The target was an SRPBCC family protein.

Target sequence: MPKQRIAITQDFPASRDAVFAHLTDHNKVGPILGAKMERIKDGDDAPNGVHSVRKVSIGPLSFEETVVRHEPPARMEYTVTSKAPIKNHRGIMLFEDTSDGCRLHYEILFDGRLPFTGGLIRKQLEAAIRKGLSRYARSLA

Starting nanobody (VHH), numbered sequentially along the chain: QVQLQESGGGLVQAGGSLRLSCAASGNTYSGFIMGWYRQAPGKEREFVAAITGDGSTNYADSVKGRFTISRDNAKNTVYLQMNSLKPEDTAVYYCASGIDGYWGQGTQVTVSS

Modelled complex:
């Protein structure tokens, strides 16, 4: 029962296939989500598929995330699988077609590892992700 | 591995000040968020203050305006400046690392009236 929740809806003026491929590519998504990211393990059946692992770096902080669900072009889910300032984490990206492109529903659930730190993390993470997704959407137009 | 070493505790009269230090050492980065917590005899451990690597802070209501958390990233050290101390601030003060969940051994602060 994580206490922190981010929920973002973002429209993109590009196909669901193209946006899904970009946002789920561990080697490309980092700048959009406000971090440096790199795939360090290929997935079972595809490089960015289930059980693929990415290293996330934000300044001196680094940790690893593992994909646990990958259903192109509609759904990807991932979780933190190394020591990190958050725990009980799940990220969920859901994509649907719209008349002018596609829509992402992005939900992130987590707790702060230390008591009373989750709110600080949620505020900064949500702001960075909203800004990055908005900028990416504008770049597609 | 990360080791956390608190210092600066002691006995002080009400109205006085103390500065606690928490040095992180070892071969591993100590973490993005650092925090101070305290536990008085017979009470649960409670939050005092937290600071992110970029300097954003959060404080318990009971210490706002009296305590200041700060950070020296070059030294991997976090500080808690405690001013206008009250007997109710008497507790063991613990430092904790947010990335790996390590806690220090604690340092006693005793505020006499």
């Amino acid at each position: 029962m994580p206490k922190q929740r981010i929920a973002i809806t973002q429209d993109f003026p590009a196909s669901r296939d193209a946006v899904f491929a970009h946002l789920t590519d561990h080697n490309k998504v980092g700048p959009i989500l406000g971090a440096k990211m790199e795939r360090i393990k290929d997935g079972d059946d595809a490089p960015n598929g289930v059980h693929s692992v990415r290293k996330v770096s934000i300044g001196p902080l680094s940790f690893e995330e593992t994909v646990v669900r990958h259903e192109p072009p509609a759904r990807m889910e991932y979780t933190v699988t190394s020591k990190a300032p958050i725990k009980n984490h799940r990220g969920i990206m859901l994509f649907e077609d719209t008349s002018d492109g596609c829509r992402l529903h992005y939900e992130i659930l987590f707790d702060g590892r230390l008591p009373f730190t989750g709110g600080l993390i949620r505020k900064q993470l949500e702001a960075a992700i909203r800004k990055g997704l908005s900028r990416y959407a504008r770049s597609l137009a | 591995q990360v080791q956390l070493q608190e210092s600066g505790g002691g006995l002080v009269q009400a109205g006085g000040s103390l500065r606690l230090s928490c040095a992180a050492s070892g071969n591993t980065y100590s973490g993005f968020i650092m925090g101070w917590y305290r536990q008085a005899p017979g009470k649960e451990r409670e939050f005092v203050a937290a600071i992110t690597g970029d300097g954003s802070t959060n404080y318990a209501d009971s210490v706002k305006g009296r305590f200041t958390i700060s950070r020296d990233n070059a030294k991997n050290t976090v500080y808690l400046q405690m001013n206008s101390l009250k007997p109710e601030d008497t507790a063991v003060y613990y430092c904790a690392s947010g990335i790996d969940g390590y806690w220090g051994q604690g340092t006693q602060v005793t505020v006499s009236s």

All structures and effects described here were predicted from a structural model, and none was verified by experiment.

## Round 1: Thr52→Ile

Thr52→Ile, in the binder's CDR2, left the predicted hold on the target tighter than at the start. Threonine had rested against the target's Leu120 alone, whereas isoleucine also reached Ile121 and Gln124. A larger, nonpolar side chain probably suited this mostly hydrophobic helical surface.

Elsewhere, binder Ile33 met target Pro85 and binder Asn58 gained a hydrogen bond to the backbone of target Phe116, while binder Ile99 stopped packing against target Ala84. The variant became the parent sequence.

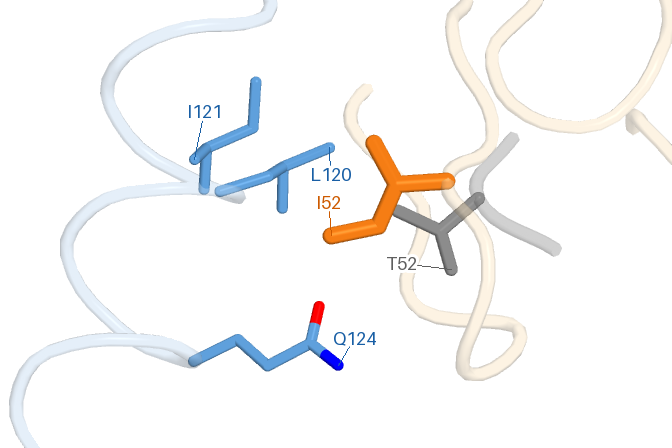
Thr52→Ile, with the old side chain in gray, the new one in orange, and target Leu120, Ile121 and Gln124 in blue. In every panel, a dashed line is a polar contact in that particular model; the text counts only contacts that most of the models share.

## Round 2: Ile52→Phe

When Ile52→Phe was set against the parent sequence, the advantage in predicted binding lay with the parent. The ring kept the contacts with target Leu120 and Ile121 but exchanged Gln124 for Thr117. Binder Asp54 and Ser56 gained hydrogen bonds to Gln124, while binder Asn58 came away from Leu120. A broad ring may have fitted the helix less well than a branched chain, and Ile52 stayed.

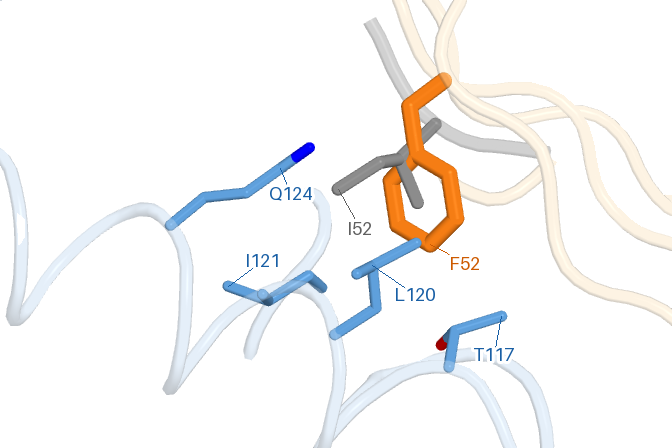
Ile52→Phe beside target Thr117, Leu120, Ile121 and Gln124.

## Round 3: Tyr29→Val and Ala96→Trp

Once Tyr29→Val and Ala96→Trp were present, the binder's modelled hold loosened greatly. In the parent sequence, Tyr29 of CDR1 had lain against target Pro60, and Ala96 of CDR3 against target Leu114. The variant could not be placed reliably on the target, so there were no new contacts to interpret. This round could not divide the blame between the swaps, and both were dropped.

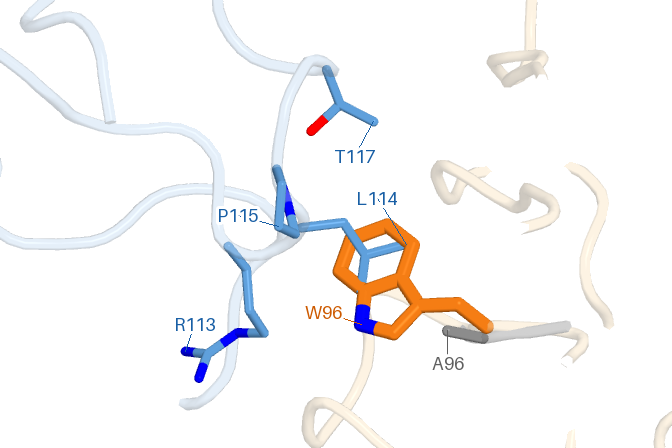
Ala96→Trp, with the variant laid onto the parent's pose, near target Arg113, Leu114, Pro115 and Thr117.

## Round 4: Ile33→Trp

For Ile33→Trp, in CDR1, computed binding was lower. Isoleucine had touched target Pro85, Thr117 and Ile121; tryptophan kept Pro85 and Ile121 but traded Thr117 for Leu61. Binder Phe32 lost its own contact with Leu61, and binder Asn58 lost its hydrogen bond to target Phe116. The large indole seemed to displace useful interactions, so Ile33 was retained.

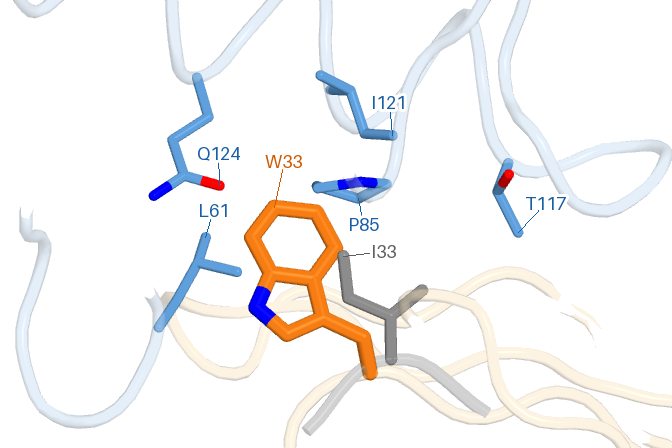
Ile33→Trp among target Leu61, Pro85, Thr117, Ile121 and Gln124.

## Round 5: Gly31→Tyr and Gly53→Trp

When the binder took on Gly31→Tyr and Gly53→Trp, the result was a predicted improvement in binding. Neither glycine had made a lasting contact with the target, nor did the new Tyr31 in CDR1. Trp53 in CDR2, however, spread across target Ile58, Leu61, Ile121 and Gln124. Binder Trp103 also met target Leu114, while binder Phe32 left Leu61 and binder Ile52 left Gln124.

Burial of nonpolar surface by Trp53 was a plausible cause, although neither swap was tested alone. Both entered the parent sequence.

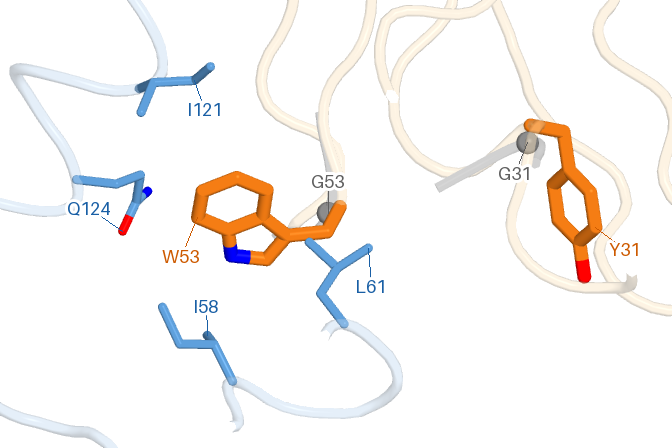
Gly53→Trp and Gly31→Tyr, shown with target Ile58, Leu61, Ile121 and Gln124.

## Round 6: Thr28→Asp

With Thr28→Asp, predicted binding came out about equal to that of the parent sequence. Neither residue at this CDR1 position engaged the target consistently, so the added negative charge presumably had no partner. The swap was not kept.

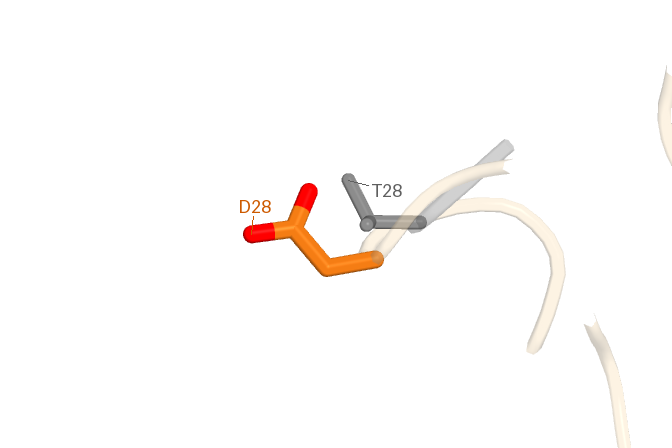
Thr28→Asp, with no target residue near enough to be drawn.

## Round 7: Met34→Val

Met34→Val left the computed hold tighter than that of the parent sequence. This CDR1 residue made no stable contact with the target before or after, and the contacts did not explain the gain. Val34 was carried forward.

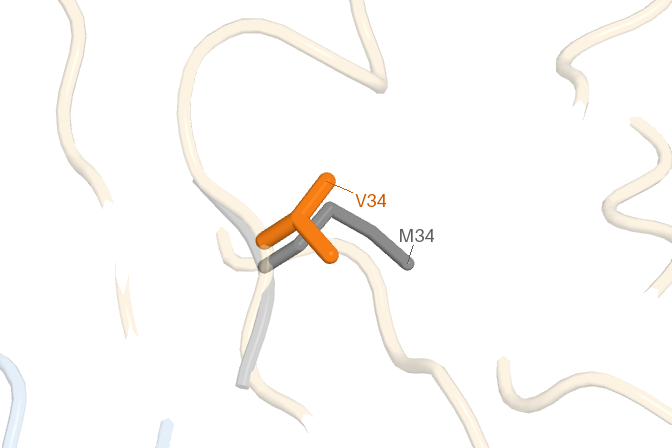
Met34→Val, with no target residue close enough to appear.

## Round 8: Trp53→Asn and Ile99→Val

Between the parent sequence and a variant bearing Trp53→Asn and Ile99→Val, the advantage in predicted binding went to the variant. Asn53 gave up the tryptophan's broad packing for a hydrogen bond to target Gln124. In CDR3, the shorter Val99 still lay against target Leu61, and its backbone gained a hydrogen bond to target Arg113.

The binder's CDR1 contacts shifted too: Tyr29 reached Leu61, Phe32 moved from target Pro60 to Leu61 and Pro85, and Ile33 left Pro85. The new hydrogen bonds and repacking may together have outweighed the lost indole. Both swaps joined the parent sequence, their separate contributions unknown.

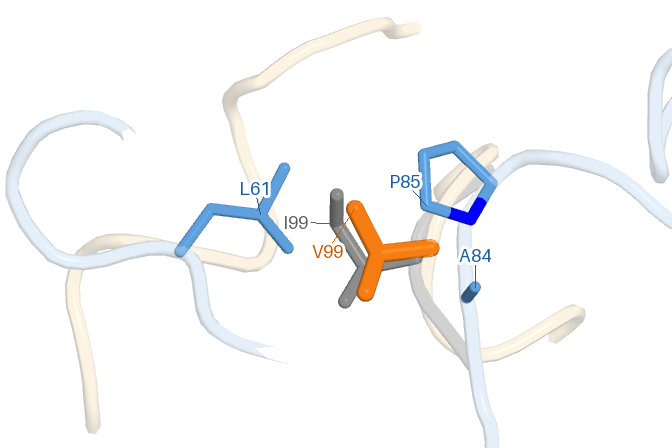
Ile99→Val beside target Leu61, Ala84 and Pro85.

## Round 9: Ala96→Trp

When Ala96→Trp was present as the only swap, the modelled hold loosened sharply. Tryptophan touched target Leu114, as alanine had, and binder Phe32 gained target Ile121. But binder Tyr29 and Val99 both lost target Leu61, and the Val99 backbone lost its bond to target Arg113.

The site apparently had little room for extra bulk without disturbing nearby contacts. This suggested that Trp96 could also have accounted for the loss in round 3. Ala96 remained.

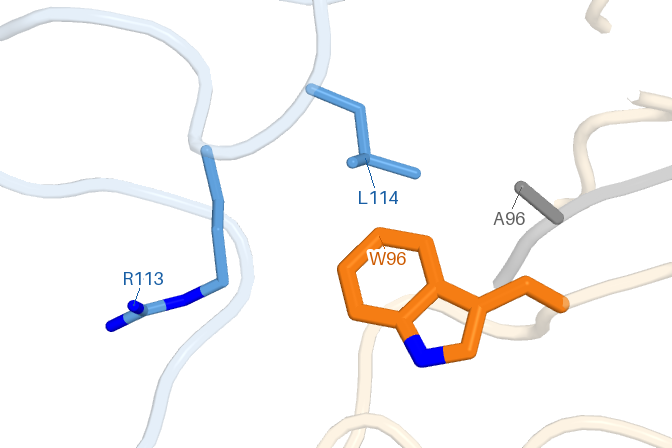
Ala96→Trp next to target Arg113 and Leu114.

## Round 10: Thr28→Ser

For Thr28→Ser, predicted binding was essentially steady. Both side chains only grazed target Pro60, and removing a methyl group at the rim of the interface seemed to matter little. The parent sequence stood.

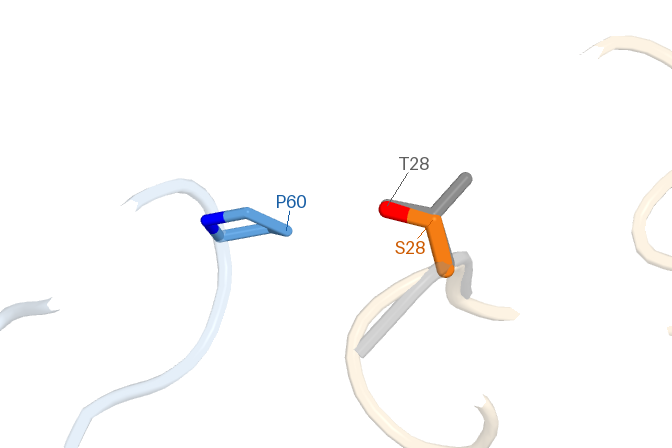
Thr28→Ser near target Pro60.

## Round 11: Asn53→Ile

Giving the binder Asn53→Ile resulted in a large loss of computed binding. Asparagine's hydrogen bond to target Gln124 gave way to a glancing contact. The neighbouring binder Asp54 also lost its bond to Gln124, while binder Ile33 parted from target Leu120 and binder Ile52 from target Ile121.

Isoleucine offered neither the amide of asparagine nor the reach of the earlier tryptophan, which may explain why it served so poorly. Asn53 was kept.

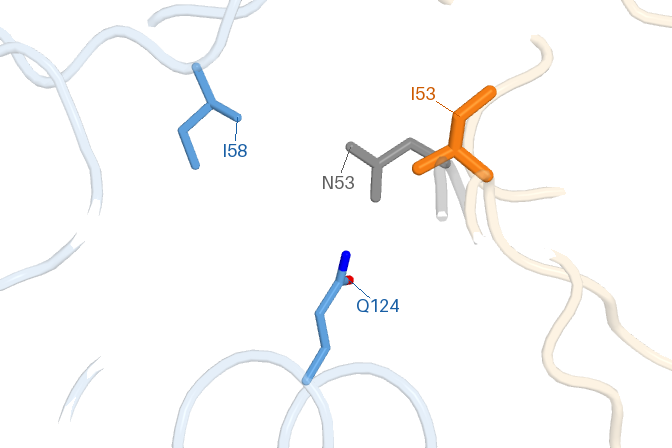
Asn53→Ile with target Ile58 and Gln124.

## Round 12: Gly98→Val

With Gly98→Val, in CDR3, predicted binding came out far weaker than for the parent sequence. Glycine had only brushed target Ala84, Pro85, Arg113 and Leu114, whereas valine pressed against Pro85, Leu114 and Thr117. Binder Phe32 gained target Ile58, binder Val99 gained Pro85, and binder Asp100 formed a salt bridge with target Lys83.

In exchange, the binder's Tyr29, Phe32 and Ala96 lost the target's Leu61, Pro85 and Leu114, respectively. The loop probably depended on glycine's small size or backbone freedom more than it profited from new contacts. The swap was discarded.

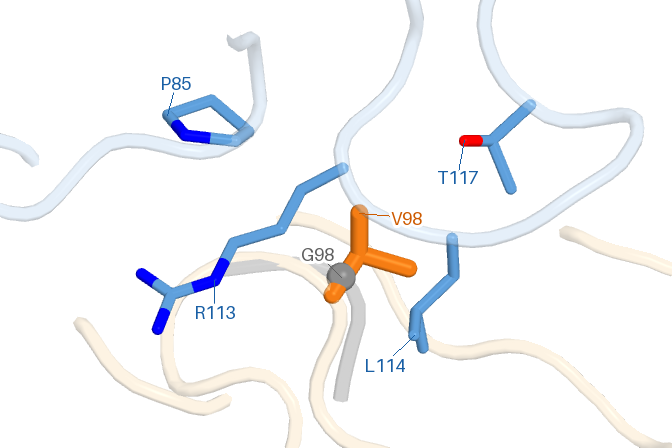
Gly98→Val among target Pro85, Arg113, Leu114 and Thr117.

## Round 13: Ile52→Lys and Asn58→Asp

Ile52→Lys and Asn58→Asp, both in CDR2, left the modelled hold much looser. Lys52 lay along target Leu120 and Gln124 and hydrogen-bonded to the latter, but no longer reached Ile121. Asp58 still touched Leu120 but lacked the bond to the backbone of target Phe116, perhaps because a carboxylate cannot donate a hydrogen bond as an amide can. Binder Asn53 also lost its bond to Gln124, and binder Tyr29 left target Leu61.

Either charge may have been costly beside this nonpolar surface, and neither was retained.

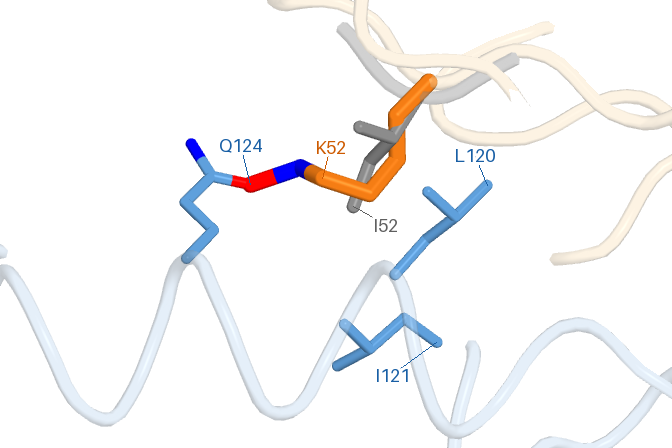
Ile52→Lys against target Leu120, Ile121 and Gln124.

## Round 14: Ile52→Leu and Asp54→Arg

In the comparison of Ile52→Leu plus Asp54→Arg with the parent sequence, predicted binding favored the parent. Leucine kept target Leu120 but touched Gln124 in place of Ile121. Arg54 merely skimmed Gln124, to which aspartate had been hydrogen-bonded. Binder Val99 gained target Pro85, and binder Ile33 lost Leu120. The altered branching, the missing hydrogen bond or both could have been responsible, and the pair was set aside.

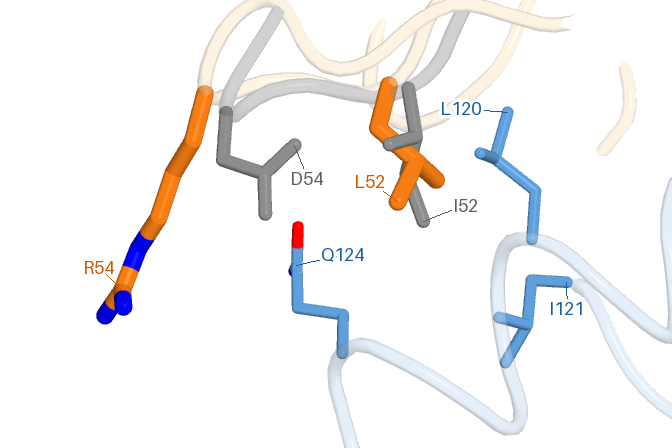
Ile52→Leu and Asp54→Arg beside target Leu120, Ile121 and Gln124.

## Round 15: Tyr29→Arg and Thr57→Tyr

With Tyr29→Arg and Thr57→Tyr in place, the binder's expected hold stayed about the same. Tyr29 had covered target Pro60 and Leu61; arginine kept Leu61 and hydrogen-bonded to the backbones of target Ser62 and Lys83. Position 57, in CDR2, made only marginal contact with target Leu120 in either form. The new polar bonds may have roughly repaid the lost ring packing. The parent sequence was unchanged.

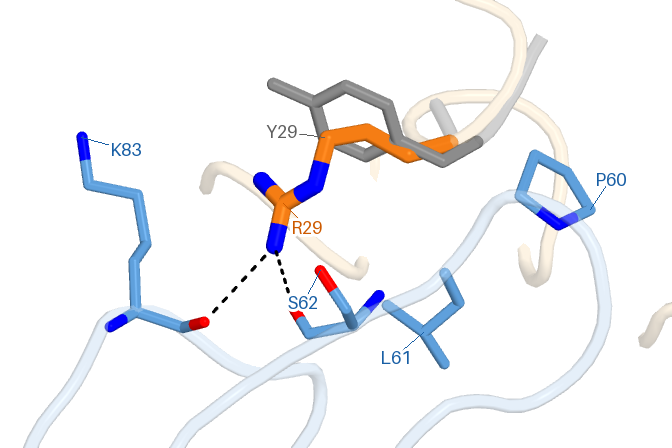
Tyr29→Arg with target Pro60, Leu61, Ser62 and Lys83.

## Round 16: Ile52→His and Gly101→Asp

For Ile52→His together with Gly101→Asp, computed binding was far lower. Histidine kept target Leu120 and Ile121 and added Gln124. In CDR3, Asp101 formed a salt bridge with target Arg113, which glycine had scarcely reached. However, binder Asn53 and Asp54 both lost their hydrogen bonds to Gln124, and binder Tyr29 left target Pro60.

The imidazole may have disturbed the bonding around Gln124, or CDR3 may have needed its glycine; the paired swaps left this open. Neither was adopted.

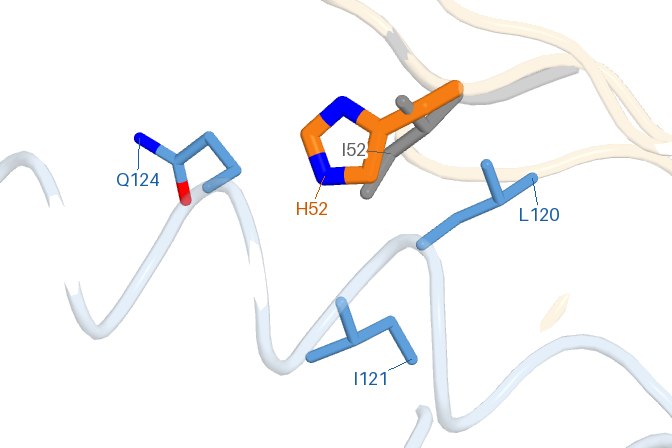
Ile52→His near target Leu120, Ile121 and Gln124.

## The final design and the target's preferences

The best design was the parent sequence established in round 8. It differed from the start by Gly31→Tyr, Met34→Val, Thr52→Ile, Gly53→Asn and Ile99→Val, and was predicted to bind far better, with a confidently modelled interface.

Final sequence: QVQLQESGGGLVQAGGSLRLSCAASGNTYSYFIVGWYRQAPGKEREFVAAIINDGSTNYADSVKGRFTISRDNAKNTVYLQMNSLKPEDTAVYYCASGVDGYWGQGTQVTVSS

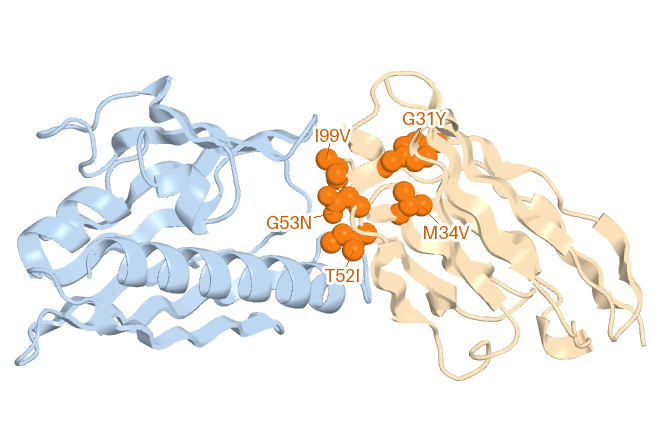
The whole final complex, with the target in pale blue, the binder in pale orange, and side chains that differ from the start as orange spheres.

The predictions favored a mainly hydrophobic binding face. On the target's helix, they preferred branched aliphatic side chains, with binder Ile33 and Ile52 covering Leu120 and Ile121. The binder's aromatic Tyr29 and Phe32, together with Val99, covered the target patch of Pro60, Leu61 and Pro85. Framework Tyr37, Phe47 and Trp103, never varied, held the target loop from Leu114 to Phe116.

They also favored short polar side chains where hydrogen bonds were available: binder Asn53 and Asp54 at target Gln124, and binder Asn58 at the backbone of target Phe116. Near target Leu114, the binder did best with the small Ala96 and Gly98. Its Val34 helped without an evident contact, and its position 28 tolerated both substitutes tried.

The models argued against large rings at binder positions 33, 52 and 96, valine at 98 and isoleucine at 53. Pairs of swaps that replaced Ile52 also fared worse. New contacts, even salt bridges, did not assure better predicted binding when they came at the cost of established packing or the hydrogen bonds to target Gln124.